Designing a minibinder for the heme ABC exporter protein CcmA

The target is the heme ABC exporter ATP-binding protein CcmA from Hyphomicrobiales.

Target sequence: MAGRRDPRDGVVGRGRRVLERARAPTLPPAYGAGRRIDQFGAFGHGPRRPPTGGEKDESDVTTAAVERLTGERLTLDRGGRRVLDGLSFTARAGTALIVTGANGSGKSTLLRLVAGLLRPVGGRLALTGGDPELTIGQQCHYFGHQDALKGPLTVAENLAFWRDFGGVPALAVDAALDRVGLGRLAGLPAAYLSAGQRRRLAFARLLVTARPVWLLDEPTAALDAAAEARLTEIVAGHLAAGGVVMAATHLPLALPASENLALAPGNGERAA

Starting binder sequence: SESSSSRRLRILLFLMAFLKQALRDDDGEDFLAELKQILRMRRAKVSSKGKSESNRDYDELIRILMKILEEREEQ

A model of the two together, with the target as the first chain:
Amino acid sequence: MAGRRDPRDGVVGRGRRVLERARAPTLPPAYGAGRRIDQFGAFGHGPRRPPTGGEKDESDVTTAAVERLTGERLTLDRGGRRVLDGLSFTARAGTALIVTGANGSGKSTLLRLVAGLLRPVGGRLALTGGDPELTIGQQCHYFGHQDALKGPLTVAENLAFWRDFGGVPALAVDAALDRVGLGRLAGLPAAYLSAGQRRRLAFARLLVTARPVWLLDEPTAALDAAAEARLTEIVAGHLAAGGVVMAATHLPLALPASENLALAPGNGERAA
Amino acid sequence: SESSSSRRLRILLFLMAFLKQALRDDDGEDFLAELKQILRMRRAKVSSKGKSESNRDYDELIRILMKILEEREEQ
Repeated sequence: MAGRRDPRDGVVGRGRRVLERARAPTLPPAYGAGRRIDQFGAFGHGPRRPPTGGEKDESDVTTAAVERLTGERLTLDRGGRRVLDGLSFTARAGTALIVTGANGSGKSTLLRLVAGLLRPVGGRLALTGGDPELTIGQQCHYFGHQDALKGPLTVAENLAFWRDFGGVPALAVDAALDRVGLGRLAGLPAAYLSAGQRRRLAFARLLVTARPVWLLDEPTAALDAAAEARLTEIVAGHLAAGGVVMAATHLPLALPASENLALAPGNGERAA
Repeated sequence: SESSSSRRLRILLFLMAFLKQALRDDDGEDFLAELKQILRMRRAKVSSKGKSESNRDYDELIRILMKILEEREEQ
């Protein structure tokens, strides 16, 4: 049997690993305990549970319900400096964990560590629920500063590429564009978008592939108030569907259910 | 016919364009790391789905991209 430090079963040991192996295929295709999915996010269209976009039959793909994401004494160095020093947190399905703190306090670093883009020097990260065959990072969307858009391709073509390439398909491209307010621009080359429109298109990537954990780094940057409200509604829908959200922001998002993780000076940002 | 092969070529060209941009950008490390995660996930998916003619080009593309990314890390 694998020990707790067996990387074969993810970042955490087997006692926690059994949590994720239990019944992923037998649960309803939902991210949490939600009884009915209101068509937001990864559950697709109308009355079907699986995302059935016609040709994209994911009969062998199920979205396992997640319960929570936990970090325990996470320690991380970047460039010879200790950026996170023994940080612990819990992010629960249905409730957004808002990460606050001064610039340089490690907010982006924490999200990138959870996303699997950085390796910690110590501590551990665990996802209760979800798909035990995937790493935690493979079950995350990381919405950072890069937009990953190709200017000569149209708005729709950019999003269709990420839907086809990025994993389990979810919303159709036109539905995702409507959700972010870009439906009328579907035929426009992405190079013609304003910075805020590009940010919204980049966010639509989260809607076209299904992942239960969303990691949002300053998600309303470059957005006006109307676009911010629209994005907040989308995030609330993901939470209502049982997803997990961690968001790093200078300003709080107006979400119905949130918890705060404040990164104080010296909590994860001071040199150890 | 043309849709399958043409689509794979467009996917390859799209990925090559993003890779070239990531190699020039100061912040390209995050994109390259994300790309590796996606490629590993797709490689596992291809293996479990069996090997059809339509999947062979994906396997080769994935191997080439992983080689390029590994060589980048060696520098």

All structures and changes in binding described here come from prediction, not from experiment.

1. Q: The starting binder is the first template, the design each mutant is made from and compared with. Its D27 hydrogen-bonds through backbone to target Q146, A33 touches target L117, and I38 lies against target F165 and G166. What does D27E/A33N/I38M do? A: It is expected to hurt binding. The mutant cannot be placed reliably on the target, so no single mutation can be blamed.

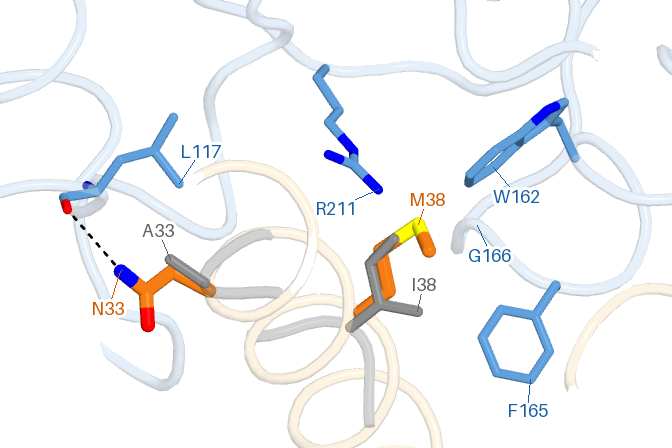
I38M and A33N near target L117, W162, F165 and G166, with old side chains in gray, new ones in orange and target residues in blue. These views use one predicted model apiece and draw its polar contacts as dashes; the text follows the consensus of the predictions, so the two can differ.

2. Q: Binder L15 rests on the target's aromatic F161 and F165, and A33 on its L117. How does L15M/A33V fare? A: It is a poorer predicted binder, with an uncertain position. Flexible methionine may fit the rings less snugly, or valine may weaken the second helix.

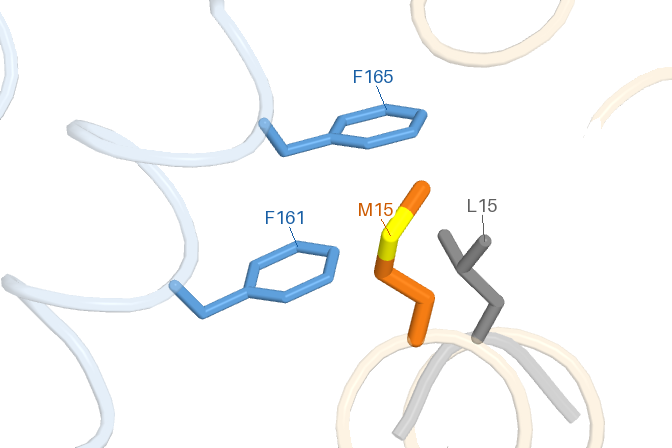
L15M beside target F161 and F165.

3. Q: Binder D30 forms a salt bridge with target R112 and touches L117, while M41 meets target L134 and Q138. What follows from D30R/M41I? A: The modelled interface deteriorates. The new contacts are unclear, but an arginine facing R112 would plausibly turn attraction into repulsion.

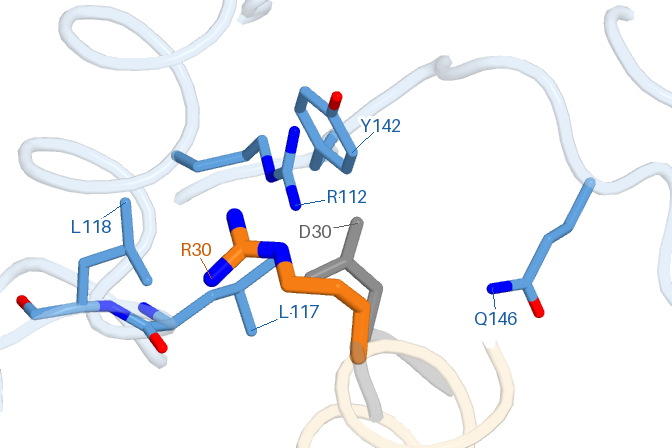
D30R, overlaid on the template's pose, near target R112 and L117.

4. Q: In the first helix, F14 contacts target L153, N158 and F161. In the second, Q37 hydrogen-bonds to the backbone of target A115 and touches G137. Is there room for F14W/Q37W? A: The pair is expected to reduce affinity. No dependable binding mode emerges, and either bulky ring could be crowding the target.

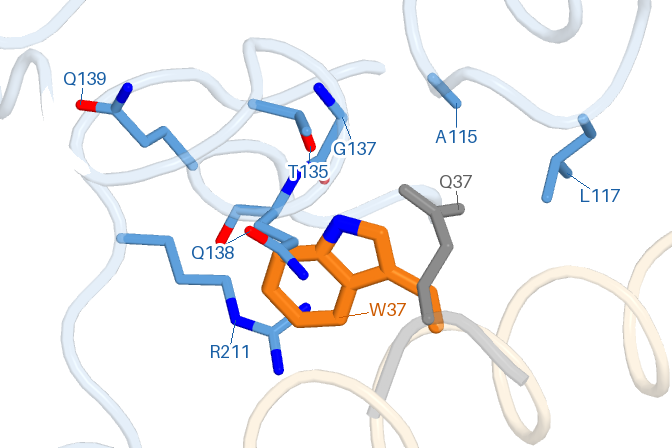
Q37W, overlaid on the template's pose, near target A115, G137 and Q138.

5. Q: Binder A17 touches target K150, D30 pairs with target R112, and R42 hydrogen-bonds to the backbone of target D164 and F165. What about A17V/D30E/R42D? A: These mutations are expected to hurt, and the placement is doubtful. One possible cause is that aspartate at 42 cannot donate those bonds and brings negative charge toward target D164.

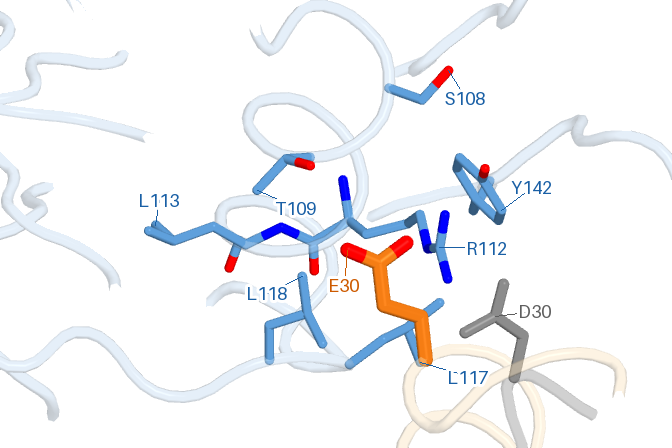
D30E, overlaid on the template's pose, near target R112, L117 and Y142.

6. Q: Binder Q37 bonds to the backbone of target A115, and M41 sits against target L134 and Q138. How does Q37I/M41Y compare? A: This mutant is a poorer predicted binder. Its contacts cannot be trusted, though isoleucine has no polar group to replace the glutamine's hydrogen bond, which may matter.

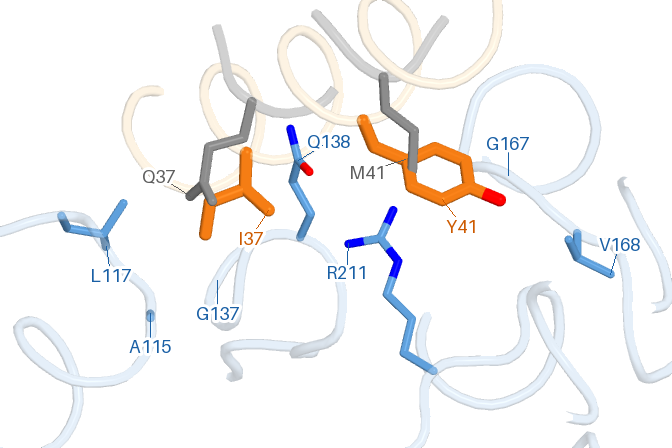
Q37I and M41Y near target A115, G137, Q138 and R211.

7. Q: Binder I38 covers target F165 and G166, and R42 bonds to the backbone nearby. What is the effect of I38L/R42I? A: The modelled interface deteriorates, leaving no well-defined arrangement. Losing the hydrogen-bond donor at 42 is a possible reason, although the leucine may contribute.

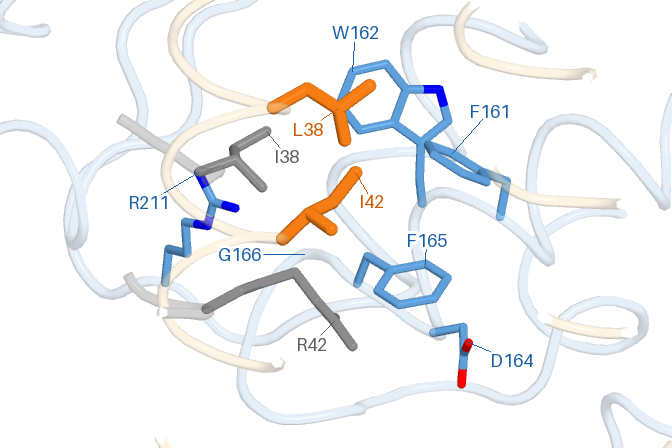
I38L and R42I near target D164, F165 and G166.

8. Q: Binder R42 bonds to the backbone of target D164 and F165, whereas K45 has no stable partner. What does R42K/K45I do? A: Predicted binding is about the same, and the template stays. The mutant's position is uncertain, but lysine can still donate hydrogen bonds, which may explain the tolerance.

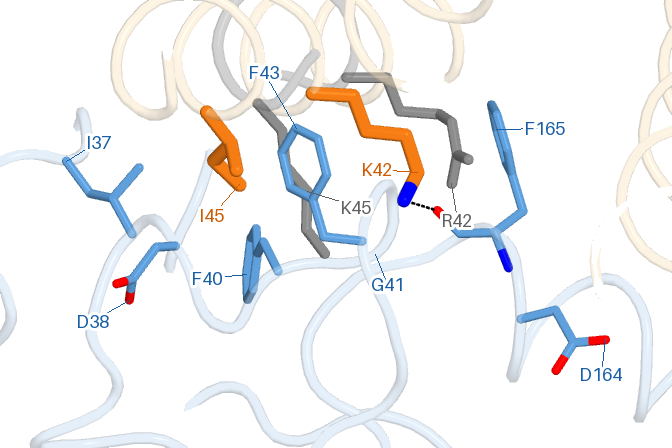
R42K and K45I near target F43, D164 and F165.

9. Q: Binder L35 leans on target F165, and Q37 bonds to the backbone of target A115. How does L35M/Q37D turn out? A: It is expected to reduce affinity, and the model settles on no clear fit. Like tryptophan and isoleucine, aspartate lacks the glutamine amide that may suit position 37, though each came with another mutation.

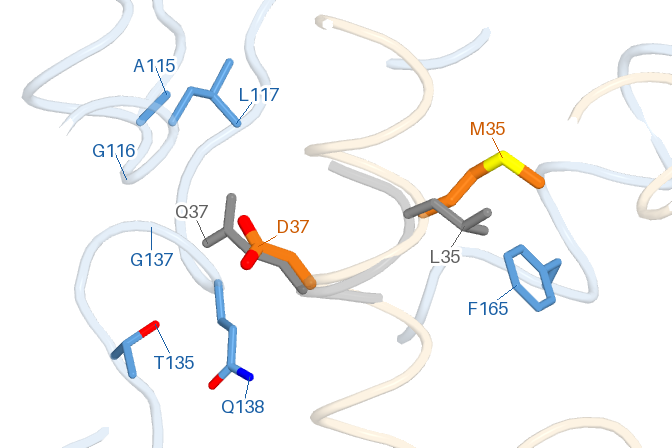
Q37D and L35M, overlaid on the template's pose, near target A115, G137 and F165.

10. Q: Binder I38 touches target F165 and G166, L39 also meets F165, and R40 only grazes target Q138. What comes of I38T/L39F/R40H? A: Predicted binding hardly changes, so the template is retained. T38 and H40 keep their predecessors' contacts, but F39 finds no lasting partner. The binder shifts, losing its D27 bond while its Y58 reaches target F161 and D164 and its I62 reaches F165. Gains and losses may cancel.

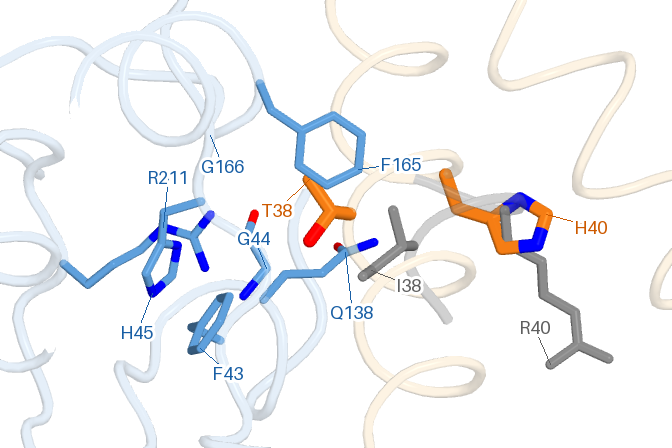
I38T and R40H near target Q138, F165 and G166.

11. Q: Binder A33 touches target L117, and R40 brushes target Q138. What happens with A33R/R40E? A: The modelled interface improves, and this mutant becomes the template. R33 and E40 keep the same partners, while the binder moves and its D30 no longer presses against target R112. These contacts do not explain the gain. Arginine's long stem might cover L117 better than alanine, asparagine or valine.

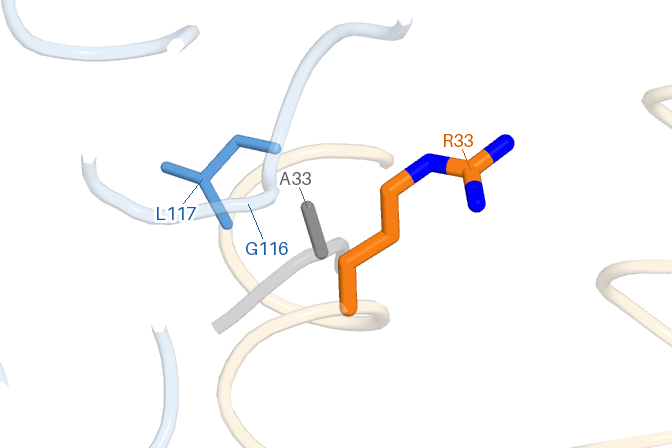
A33R beside target G116 and L117, with the old binder overlaid on the new pose.

12. Q: Binder R42 still bonds to the backbone of target D164 and F165, and E73 in the third helix makes no consistent contact. What does R42Q/E73L bring? A: It is expected to enhance affinity, and both mutations are carried forward. Q42 keeps the bond and side-chain contact with F165, while L73 stays off the target. The first helix resettles, with F14 reaching target A160, F18 trading target A148 and L149 for L153, and Q21 meeting target K150. Position 42 seems to need a donor more than a charge, although L73 could act indirectly.

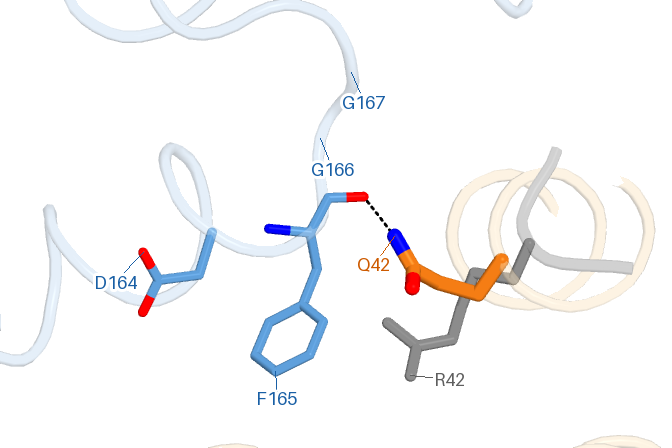
R42Q beside target D164, F165 and G166.

13. Q: Binder F18 now nestles among target K150, L153, F161 and W162, and E34 forms a salt bridge with target R205. How does F18L/E34Q perform? A: It is a much poorer predicted binder. In a shifted pose, L18 touches target A148, L149 and W162, and Q34 lies against target L117 and Y142 without the salt bridge. Binder Q21 also leaves target K150. Losing either the aromatic ring or the charge pair could account for the drop.

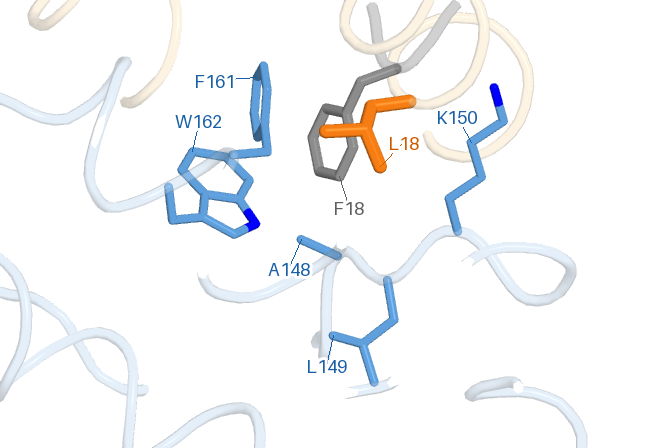
F18L among target A148, L149, K150, F161 and W162, with the old binder overlaid on the new pose.

14. Q: In this template, R7 hydrogen-bonds to target T52, and K45 has no regular contact. What is the result of R7K/K45G? A: The modelled interface deteriorates sharply. The binder shifts, and neither new residue holds on to the target. Lysine may not reproduce arginine's reach and bonding, and glycine may loosen the second helix.

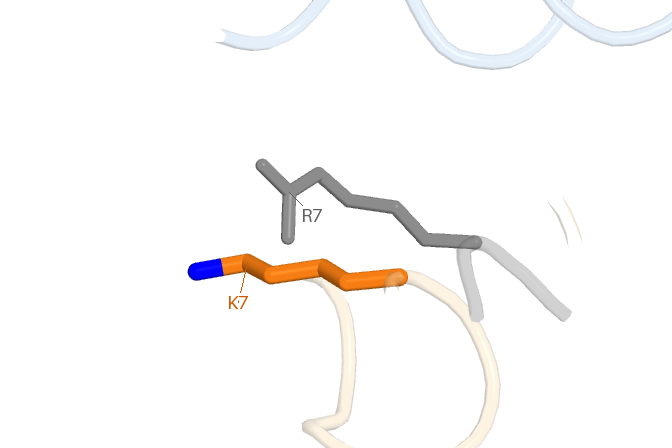
R7K, with the old binder overlaid on the new pose and no target residue near enough to draw.

15. Q: Binder F14 contacts target Y31, A160 and F161, A17 touches target L27, and I38 lies on target W162, F165 and G166. What does F14V/A17S/I38G do? A: It is expected to help, and all three mutations enter the template. V14 sits on target L153 and F161, S17 hydrogen-bonds to target K150, and G38 only skims F165. As the binder moves, its R10 gains a salt bridge with target D164, I11 switches from F165 to D164, and F18 returns to A148. Smaller side chains at 14 and 38 may let the helices seat differently, but no mutation is isolated.

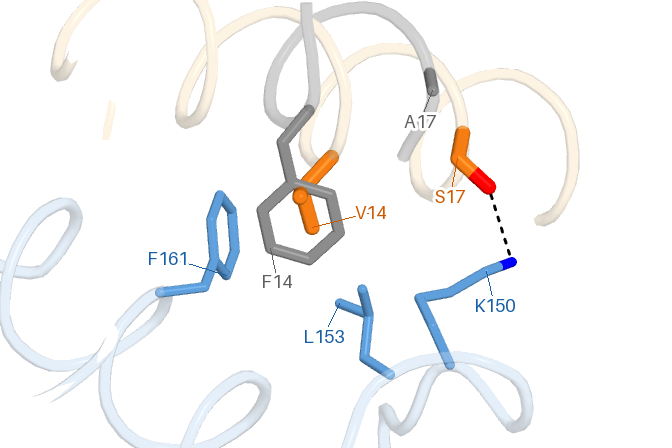
F14V and A17S near target K150, L153 and F161, with the old binder overlaid on the new pose.

16. Q: Binder R7 now rests against target D164, and L35 against target W162 and F165. How does R7K/L35Y compare? A: It is expected to reduce affinity greatly. K7 loses steady contact, and Y35 keeps only F165. The shifted binder regains the D27 bond to target Q146 but loses the R10 salt bridge. R7K appears in two large setbacks, which casts suspicion on it, though tyrosine may also be too bulky here.

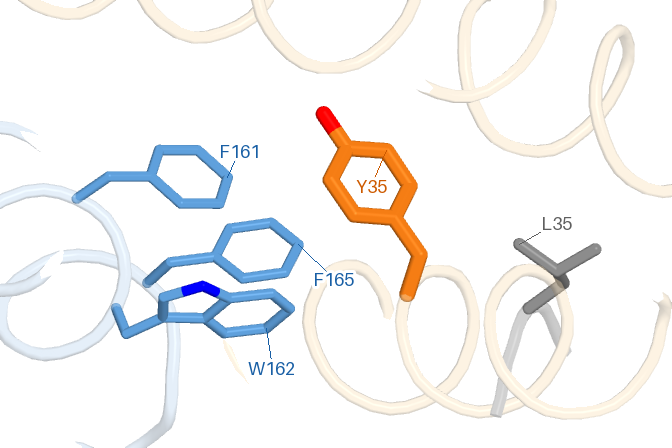
L35Y beside target F161, W162 and F165.

The best design is mutant 15, carrying F14V/A17S/A33R/I38G/R40E/R42Q/E73L. It is a far better predicted binder than the starting design, and its interface is modelled with confidence.

Final binder sequence: SESSSSRRLRILLVLMSFLKQALRDDDGEDFLRELKQGLEMQRAKVSSKGKSESNRDYDELIRILMKILEERLEQ

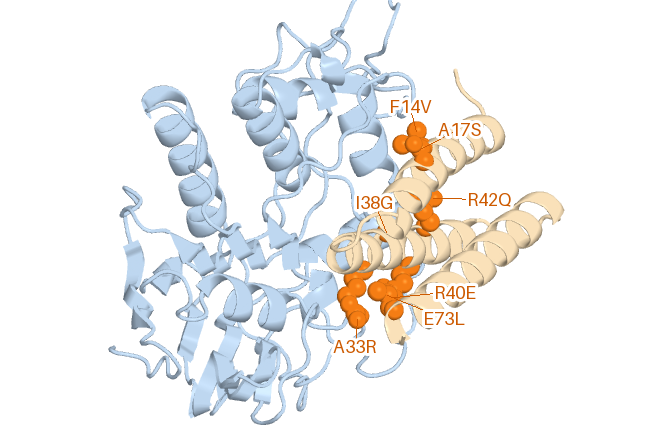
The final complex, with the target in pale blue, the binder in pale orange and side chains that differ from the start as orange spheres.

What does this target want from a binder? The predictions favor hydrophobic side chains over the target's F161, W162 and F165 and the neighboring A148 to L153 loop. The binder supplies them with V14, L15, F18, F31, L35 and L39, with an aromatic ring at 18 and small residues at 14 and 38 preferred.

Around that core, the predictions favor matched charges: binder R7 and R10 by target D164, D30 with target R112, and E34 with target R205. Binder R33 lies over target L117. Hydrogen bonds complete the rim, from binder S17 and Q21 to target K150, Q37 to target G137 and R211, E40 to target Q138, and Q42 and K45 to the backbone of target D164.

The predictions argue against lysine at 7, added bulk at 14 or 35, replacing D30, F18, E34, Q37 or M41, and a side chain at 42 that cannot donate a hydrogen bond. Because every mutant combines mutations, each single-position preference remains an inference.